# Reading an antibody interface, one mutation at a time

The target is an Actinomycetes protein annotated as Bacteriocin-protection, YdeI or OmpD-Associated, possibly a single domain of it. The binder is an antibody Fv. All structures and binding outcomes here are computed predictions, not measurements.

Target sequence: MNEITARNAAEWEAWLAAHHDTTKEVWIRTAKKHSGIESIRPDEATEVALCFGWIDSHRRRVDETWFLQRYSPRRKGSHWSAANLTLAAQLIAAGRMRPAGLAEFTRAR

Starting design: VH: QVQLVQSGAEVKKPGSSVKVSCKASGYIDSIFLISWVRQAPGQGLEWMGRILVSYGVTNYAQKFQGRVTITADKSTSTAYMELSSLRSEDTAVYYCARNGPSGSSYRALGYWGQGTTVTVSS VL: QSVLTQPPSASGTPGQRVTISCSGSSSNIGRNNVNWYQQLPGTAPKLLIYDNNKRPRGVPDRFSGSKSGTSASLAISGLQSEDEADYYCAARDSSLYASVFGGGIKLTVL

Modelled complex:
């Protein structure tokens, strides 16, 4: 199981920039909000993942402090929720969408 | 061929608003973004914001946040830029521009309107 | 002061090669593509170079772009009198959440 930590969006973005086109999945070890530990927020991580054509899926509890959030490349033909289509449109308008994310969004229409 | 045609010149008083239109025509690829850029006399280009026409989603430069509203009518392929609380320093030529060419990273402004002169004076 | 810095002017003679610079930071040129615009007197800007080094259809191959680190350059070889114009670099700035233009550079052909 491929596992990483990311303190913020910049660290997660750097990892994706280096690995998004060669890696099949990753689990982000994420601190629960009450812990006080600096850790990327799940909504922020999903936002950055969409820029690279990646999507969140399974979440797994570790203990009282930590959980694992899975991310992987979006499968060809996968369903897009209305929320994710809206988020992708916002990322495009903001100029944040990268080539891989744009390709996935264009494929969805 | 892609064309952008803007509404005509306007003379406005301080404190009023102006709304400039930009009608796009010609072949348009999958992503349809309209950006607004202004140029004060003797000055450089200043990016104001953009809209993804198909979704109506906008992004504004912070300097204009709260004063600029960019909208679009998808059925007529027309974007609008409204600037409120006009001041003399808003005197400028206002351009609309569309993303392109096809295959670009969508932030390139491949097609430009002719510009709309807005003069703000007492 | 513009976020992207360009010298205010440059000059050259017909046939020369001229290089026009654009300096930015890690939040703009360092992570985002650079586009270049030419503005002839009294006209709207025109896209000259996109995505660092690509030319739109109809732009002569004597125009070329490059990017290194947080700086970008536009080169014009075989300078011609019709190249006399203002030139702007542009890029997205990730800290400002906006596109930004350089201040522009007036190129004079002597």
């Amino acid at each position: 199981m491929n596992e990483i930590t990311a303190r913020n969006a910049a660290e997660w973005e750097a990892w994706l920039a280096a690995h998004h086109d060669t890696t099949k999945e990753v689990w982000i070890r994420t601190a629960k909000k009450h812990s006080g530990i600096e850790s990327i927020r799940p909504d922020e991580a999903t936002e950055v993942a969409l820029c690279f054509g990646w999507i969140d899926s399974h979440r797994r509890r570790v203990d009282e402090t930590w959980f694992l959030q899975r991310y992987s490349p979006r499968r060809k033909g996968s369903h897009w929720s209305a929320a994710n289509l809206t988020l992708a449109a916002q990322l495009i308008a903001a100029g944040r969408m990268r080539p891989a994310g744009l390709a996935e969004f264009t494929r969805a229409r | 061929q892609v064309q952008l045609v803007q509404s005509g010149a306007e003379v406005k008083k301080p404190g009023s608003s102006v709304k400039v239109s930009c009608k796009a025509s010609g072949y348009i690829d999958s992503i349809f973004l309209i950006s607004w850029v202004r140029q004060a006399p003797g000055q450089g280009l200043e990016w104001m914001g953009r809209i993804l026409v198909s979704y109506g989603v906008t992004n504004y430069a912070q300097k204009f946040q709260g004063r600029v509203t960019i909208t679009a009518d998808k059925s007529t392929s027309t974007a609008y830029m409204e600037l409120s609380s006009l001041r003399s320093e808003d005197t400028a030529v206002y351009y609309c521009a569309r993303n392109g060419p096809s295959g670009s990273s969508y932030r390139a402004l491949g097609y430009w309107g002719q510009g709309t002169t807005v003069t703000v004076s007492s | 002061q513009s976020v992207l810095t360009q010298p205010p002017s440059a000059s050259g003679t017909p046939g020369q090669r001229v290089t026009i610079s654009c300096s930015g930071s890690s939040s703009n040129i360092g992570r985002n593509n650079v586009n270049w615009y030419q503005q002839l007197p009294g006209t709207a800007p025109k896209l000259l170079i996109y995505d660092n080094n690509k030319r739109p259809r109809g732009v002569p191959d004597r125009f070329s772009g490059s990017k290194s680190g947080t700086s970008a350059s536009l080169a014009i070889s075989g300078l011609q009198s019709e190249d006399e114009a203002d030139y702007y670099c542009a890029a997205r700035d990730s800290s400002l959440y906006a596109s930004v233009f350089g201040g522009g550079i007036k190129l004079t052909v002597l």

Binder residues carry H: for the heavy chain or L: for the light chain, and target residues have no prefix. Numbering runs sequentially along each chain rather than following an antibody scheme.

The starting design sits on two helices and the loop between them. CDR-H2 covers Ala89 through Ala94 on the first helix, while H:Ile31 meets Leu102 and Phe105 on the second. CDR-H3 and CDR-L3 form hydrogen bonds to the backbone around the loop. Each step makes one mutation in the incumbent, the best design so far, and is compared with it.

## 1. H:Val57→Ala

H:Val57, in CDR-H2, rests against Ala89, Gln90 and Ala93. Shortening it to alanine is predicted to improve binding, and the variant becomes the incumbent.

Alanine keeps only the contact with Ala89. A smaller side chain may let the surrounding loop settle more comfortably against the helix, even while touching less itself.

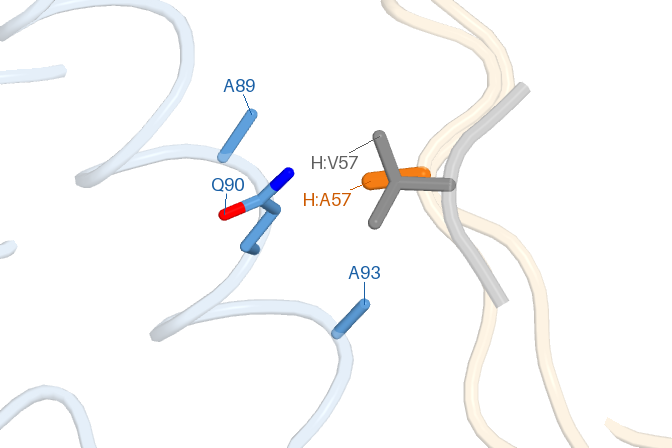
H:Val57→Ala beside Ala89, Gln90 and Ala93, with the old side chain gray, the new one orange and target residues blue. The close-ups each come from a single predicted structure, whose polar contacts are dashed; the description keeps to bonds found in a majority of the models.

## 2. H:Ala57→Gln

The new H:Ala57, which touches Ala89, is lengthened to glutamine. This variant is predicted to bind far worse, so alanine stays.

No reliable bound arrangement emerges, leaving no contacts to inspect. With alanine ahead of both valine and glutamine, limited room is a plausible explanation.

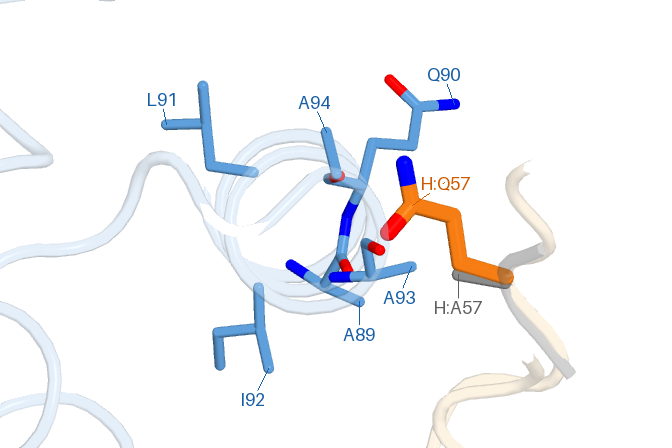
H:Ala57→Gln overlaid on the incumbent's pose, beside Ala89 through Ala94.

## 3. H:Tyr106→Glu

H:Tyr106, in CDR-H3, lies against Ile92, Gly95, Met97 and Leu102 and hydrogen-bonds to the backbone of Gly95 and Met97. Glutamate here is predicted to impair binding and is not kept.

It only grazes Gly95, Met97 and Leu102, and a new hydrogen bond from H:Arg50 to the Ile92 backbone does not make up the difference. This largely nonpolar patch probably suits a broad aromatic ring better than a carboxylate, which is costly to remove from water.

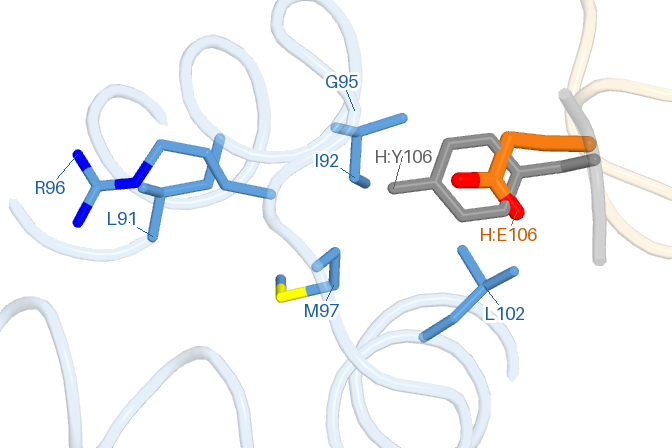
H:Tyr106→Glu among target residues including Ile92, Gly95, Met97 and Leu102.

## 4. H:Gly103→Ile

H:Gly103, also in CDR-H3, has no consistent contact with the target. With isoleucine in its place, the design is predicted to bind better and takes over as incumbent.

Isoleucine reaches Pro99, Leu102 and Ala103. Elsewhere, H:Ile31 gains contact with Thr106, H:Arg50 with Ala93, and H:Ala57 with Gln90. The benefit could come from added nonpolar contact, from restraining a flexible loop, or from both.

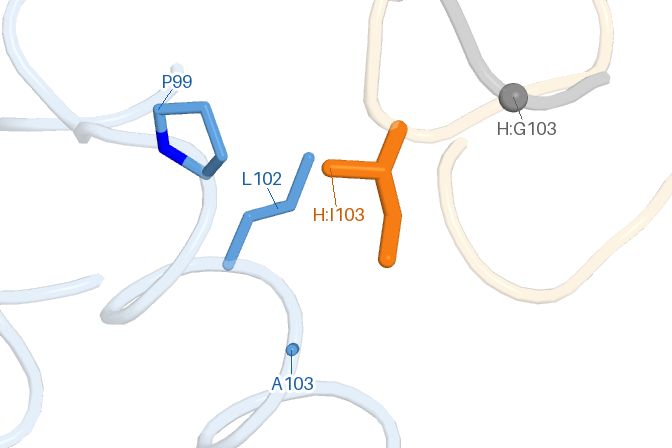
H:Gly103→Ile near Pro99, Leu102 and Ala103, with the previous binder overlaid on the new pose.

## 5. H:Thr58→Ser

H:Thr58, in CDR-H2, brushes Gln90 and Ala93. Serine leaves predicted binding essentially unchanged, and the incumbent stands.

Serine skims Ala93 alone. H:Tyr106 gains a hydrogen bond to the Gly95 backbone, while H:Arg107 loses one to Met97 and H:Ile103 loses contact with Pro99 and Ala103. These shifts may offset one another or simply matter little.

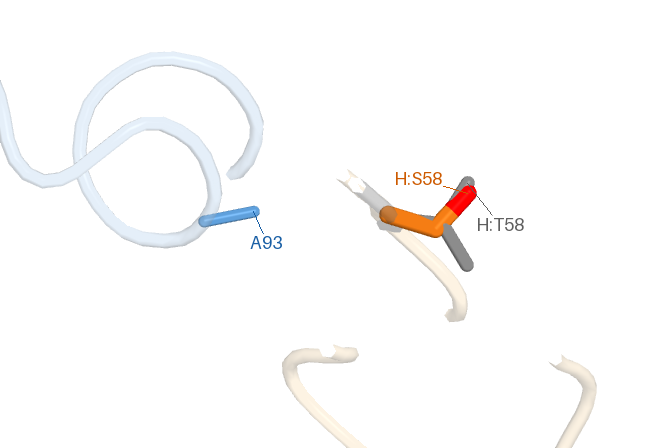
H:Thr58→Ser next to Ala93.

## 6. H:Ser30→Asn

H:Ser30, in CDR-H1, makes only glancing contact with Thr106. The asparagine variant is predicted to bind about equally well and is not carried forward.

The longer side chain does settle against Thr106, but a small polar contact at the rim probably offers little over contact with water.

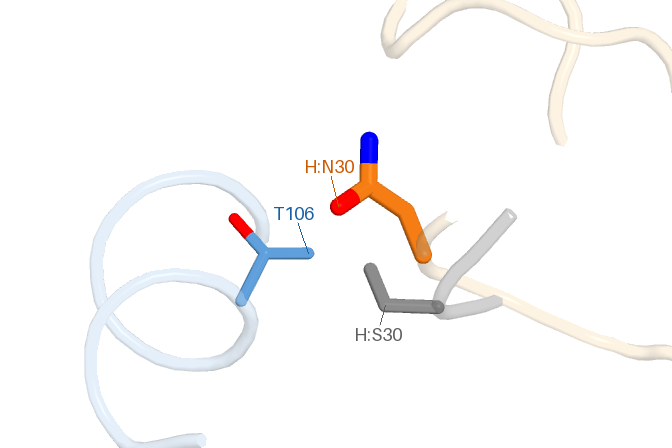
H:Ser30→Asn next to Thr106.

## 7. H:Tyr55→Asp

H:Tyr55, in CDR-H2, spans the two helices by touching Ala89 and Phe105. Aspartate is predicted to impair binding severely, so tyrosine remains.

The variant cannot be placed on the target with confidence. A likely reason is that aspartate is too short to span the gap and brings a charge to a nonpolar surface.

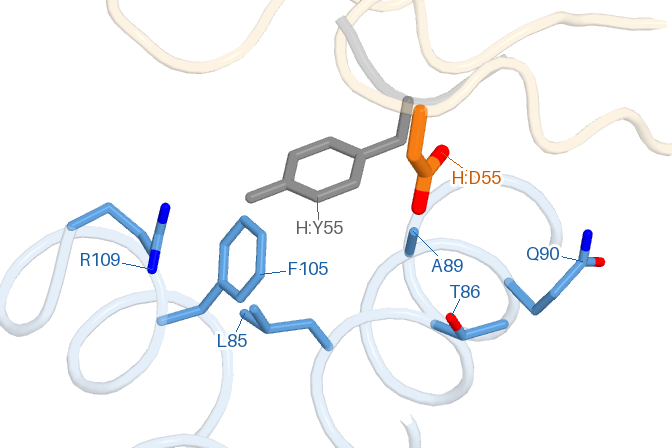
H:Tyr55→Asp overlaid on the incumbent's pose, near residues including Leu85, Ala89 and Phe105.

## 8. H:Thr58→Val

H:Thr58, in light contact with Gln90 and Ala93, now trades its hydroxyl for a methyl group. Predicted binding holds steady, and the incumbent keeps threonine.

Valine just reaches Ala93. The position seems too peripheral for its polarity to count for much.

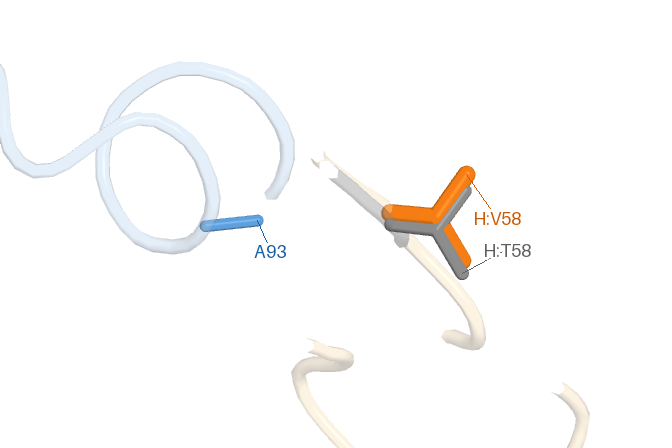
H:Thr58→Val beside Ala93.

## 9. H:Arg107→Leu

H:Arg107, in CDR-H3, rests on Gly95 and hydrogen-bonds to the backbone of Gly95 and Met97. Replacing it with leucine is predicted to improve binding, giving a new incumbent.

Leucine keeps the Gly95 contact without either hydrogen bond. H:Tyr106 gains a bond to the Gly95 backbone, while H:Ile103 loses its packing against Pro99, Leu102 and Ala103. The contacts alone do not explain the gain. One possibility is that removing a positive charge near the target's Arg96 and Arg98 eases repulsion.

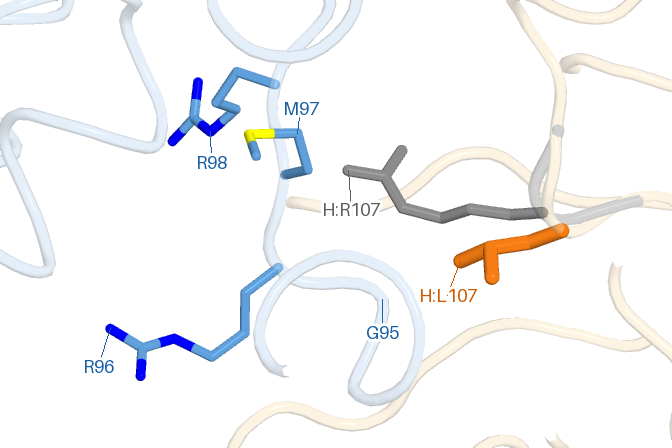
H:Arg107→Leu beside Gly95, Arg96, Met97 and Arg98.

## 10. H:Tyr55→Met

H:Tyr55, still against Ala89 and Phe105, changes to methionine. The two designs are predicted to bind similarly, and tyrosine is retained.

Methionine touches Leu85 and Ala89, and H:Ile31 loses its contact with Thr106. Set beside the aspartate result, this suggests that the position needs a sizeable, largely nonpolar side chain, though not necessarily a ring.

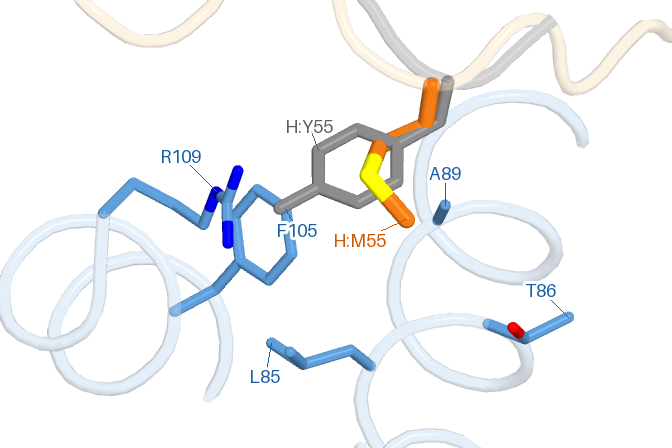
H:Tyr55→Met among residues including Leu85, Ala89 and Phe105.

## 11. H:Ser102→Asp

H:Ser102 lies in CDR-H3 without any lasting target contact. Aspartate makes no appreciable difference to predicted binding and is set aside.

It finds no partner either, so its charge probably stays in water.

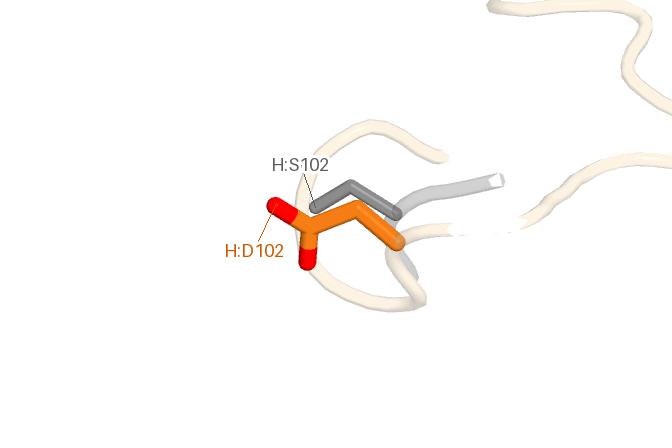
H:Ser102→Asp, with no target residue near enough to draw.

## 12. H:Arg50→Tyr

H:Arg50, in CDR-H2, leans on Ala93 and hydrogen-bonds to the backbone of Ala93 and Ala94. The tyrosine variant is predicted to bind much worse, leaving the incumbent in place.

There is no dependable model of this complex, so the explanation rests on arginine's role. Backbone carbonyls at the end of a helix are well suited to a flexible, positively charged hydrogen-bond donor. A rigid, neutral tyrosine probably cannot engage them in the same way.

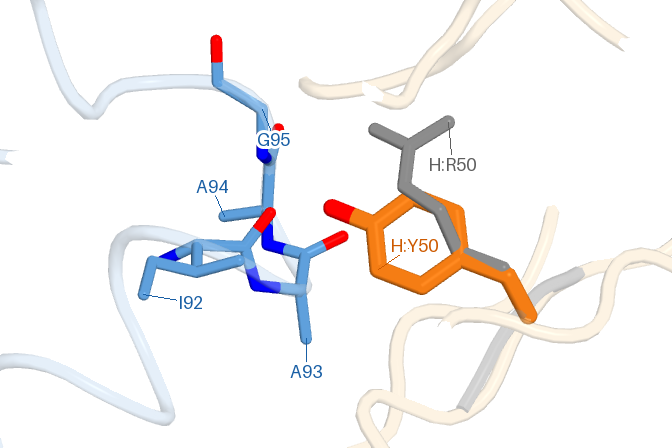
H:Arg50→Tyr overlaid on the incumbent's pose, beside Ile92, Ala93, Ala94 and Gly95.

## 13. H:Thr58→Val

This mutation recurs in an incumbent that now carries H:Leu107, where H:Thr58 grazes only Ala93. Once again predicted binding is about the same, and threonine stays.

Valine makes the same faint contact. Agreement across two backgrounds supports reading this position as tolerant of conservative changes.

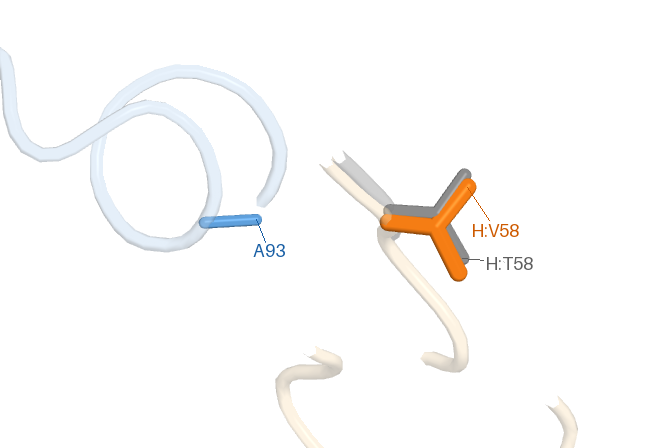
H:Thr58→Val shown with Ala93.

## 14. L:Asn33→Asp

L:Asn33, in CDR-L1, has no stable contact with the target. The change to aspartate is predicted to be neutral for binding and is not adopted.

Aspartate likewise makes no steady contact. Although the target's loop carries positive charge, this acid is presumably too distant to benefit.

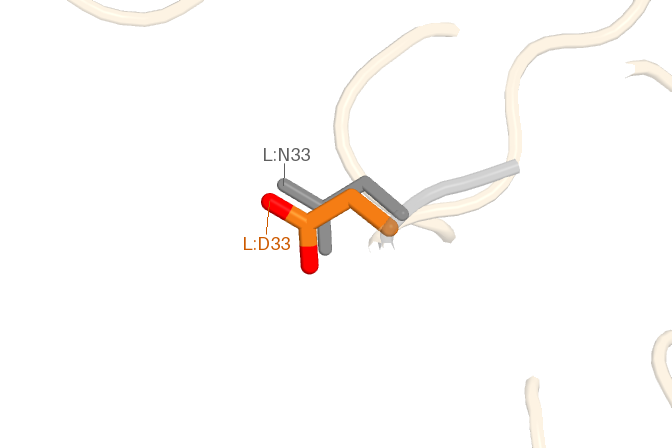
L:Asn33→Asp, with no target residue within drawing range.

## The resulting design

The best design overall is the incumbent from step 9, combining H:Val57→Ala, H:Gly103→Ile and H:Arg107→Leu. It is predicted to bind far better than the start, and its interface is modelled with confidence.

Final design: VH: QVQLVQSGAEVKKPGSSVKVSCKASGYIDSIFLISWVRQAPGQGLEWMGRILVSYGATNYAQKFQGRVTITADKSTSTAYMELSSLRSEDTAVYYCARNGPSISSYLALGYWGQGTTVTVSS VL: QSVLTQPPSASGTPGQRVTISCSGSSSNIGRNNVNWYQQLPGTAPKLLIYDNNKRPRGVPDRFSGSKSGTSASLAISGLQSEDEADYYCAARDSSLYASVFGGGIKLTVL

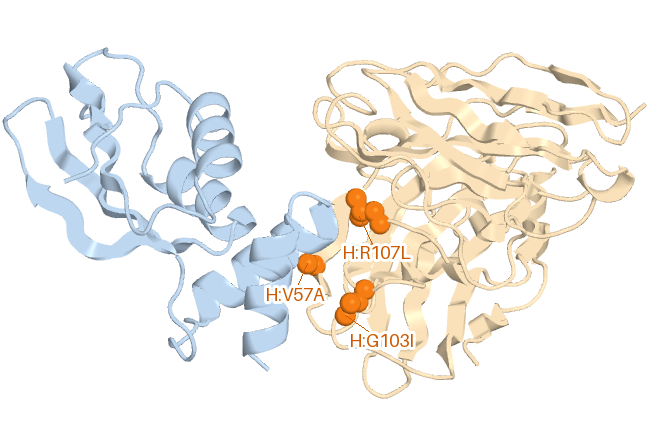
The whole final complex, with the target pale blue, the binder pale orange and side chains that differ from the start as orange spheres.

## What this target wants from a binder

The predictions favor nonpolar coverage of the two helices, together with hydrogen bonds to the backbone from Ala93 to Met97. Among the positions tested, the interface relies on arginine at H:50 for the end of the helix, tyrosine at H:106 for the patch beside the loop, and a bulky side chain such as tyrosine or methionine at H:55. H:Ile31, H:Leu33, H:Leu52, H:Asn59 and L:Arg92 also make contact, but their importance is untested.

Small alanine is favored at H:57, and leucine over arginine at H:107. Isoleucine is favored over glycine at H:103, although its direct contacts do not persist in the final design.

The predictions argue against acidic residues at H:55 and H:106, glutamine at H:57 and tyrosine at H:50. They show little to gain from conservative changes at the rim, or from negative charges with no partner in reach.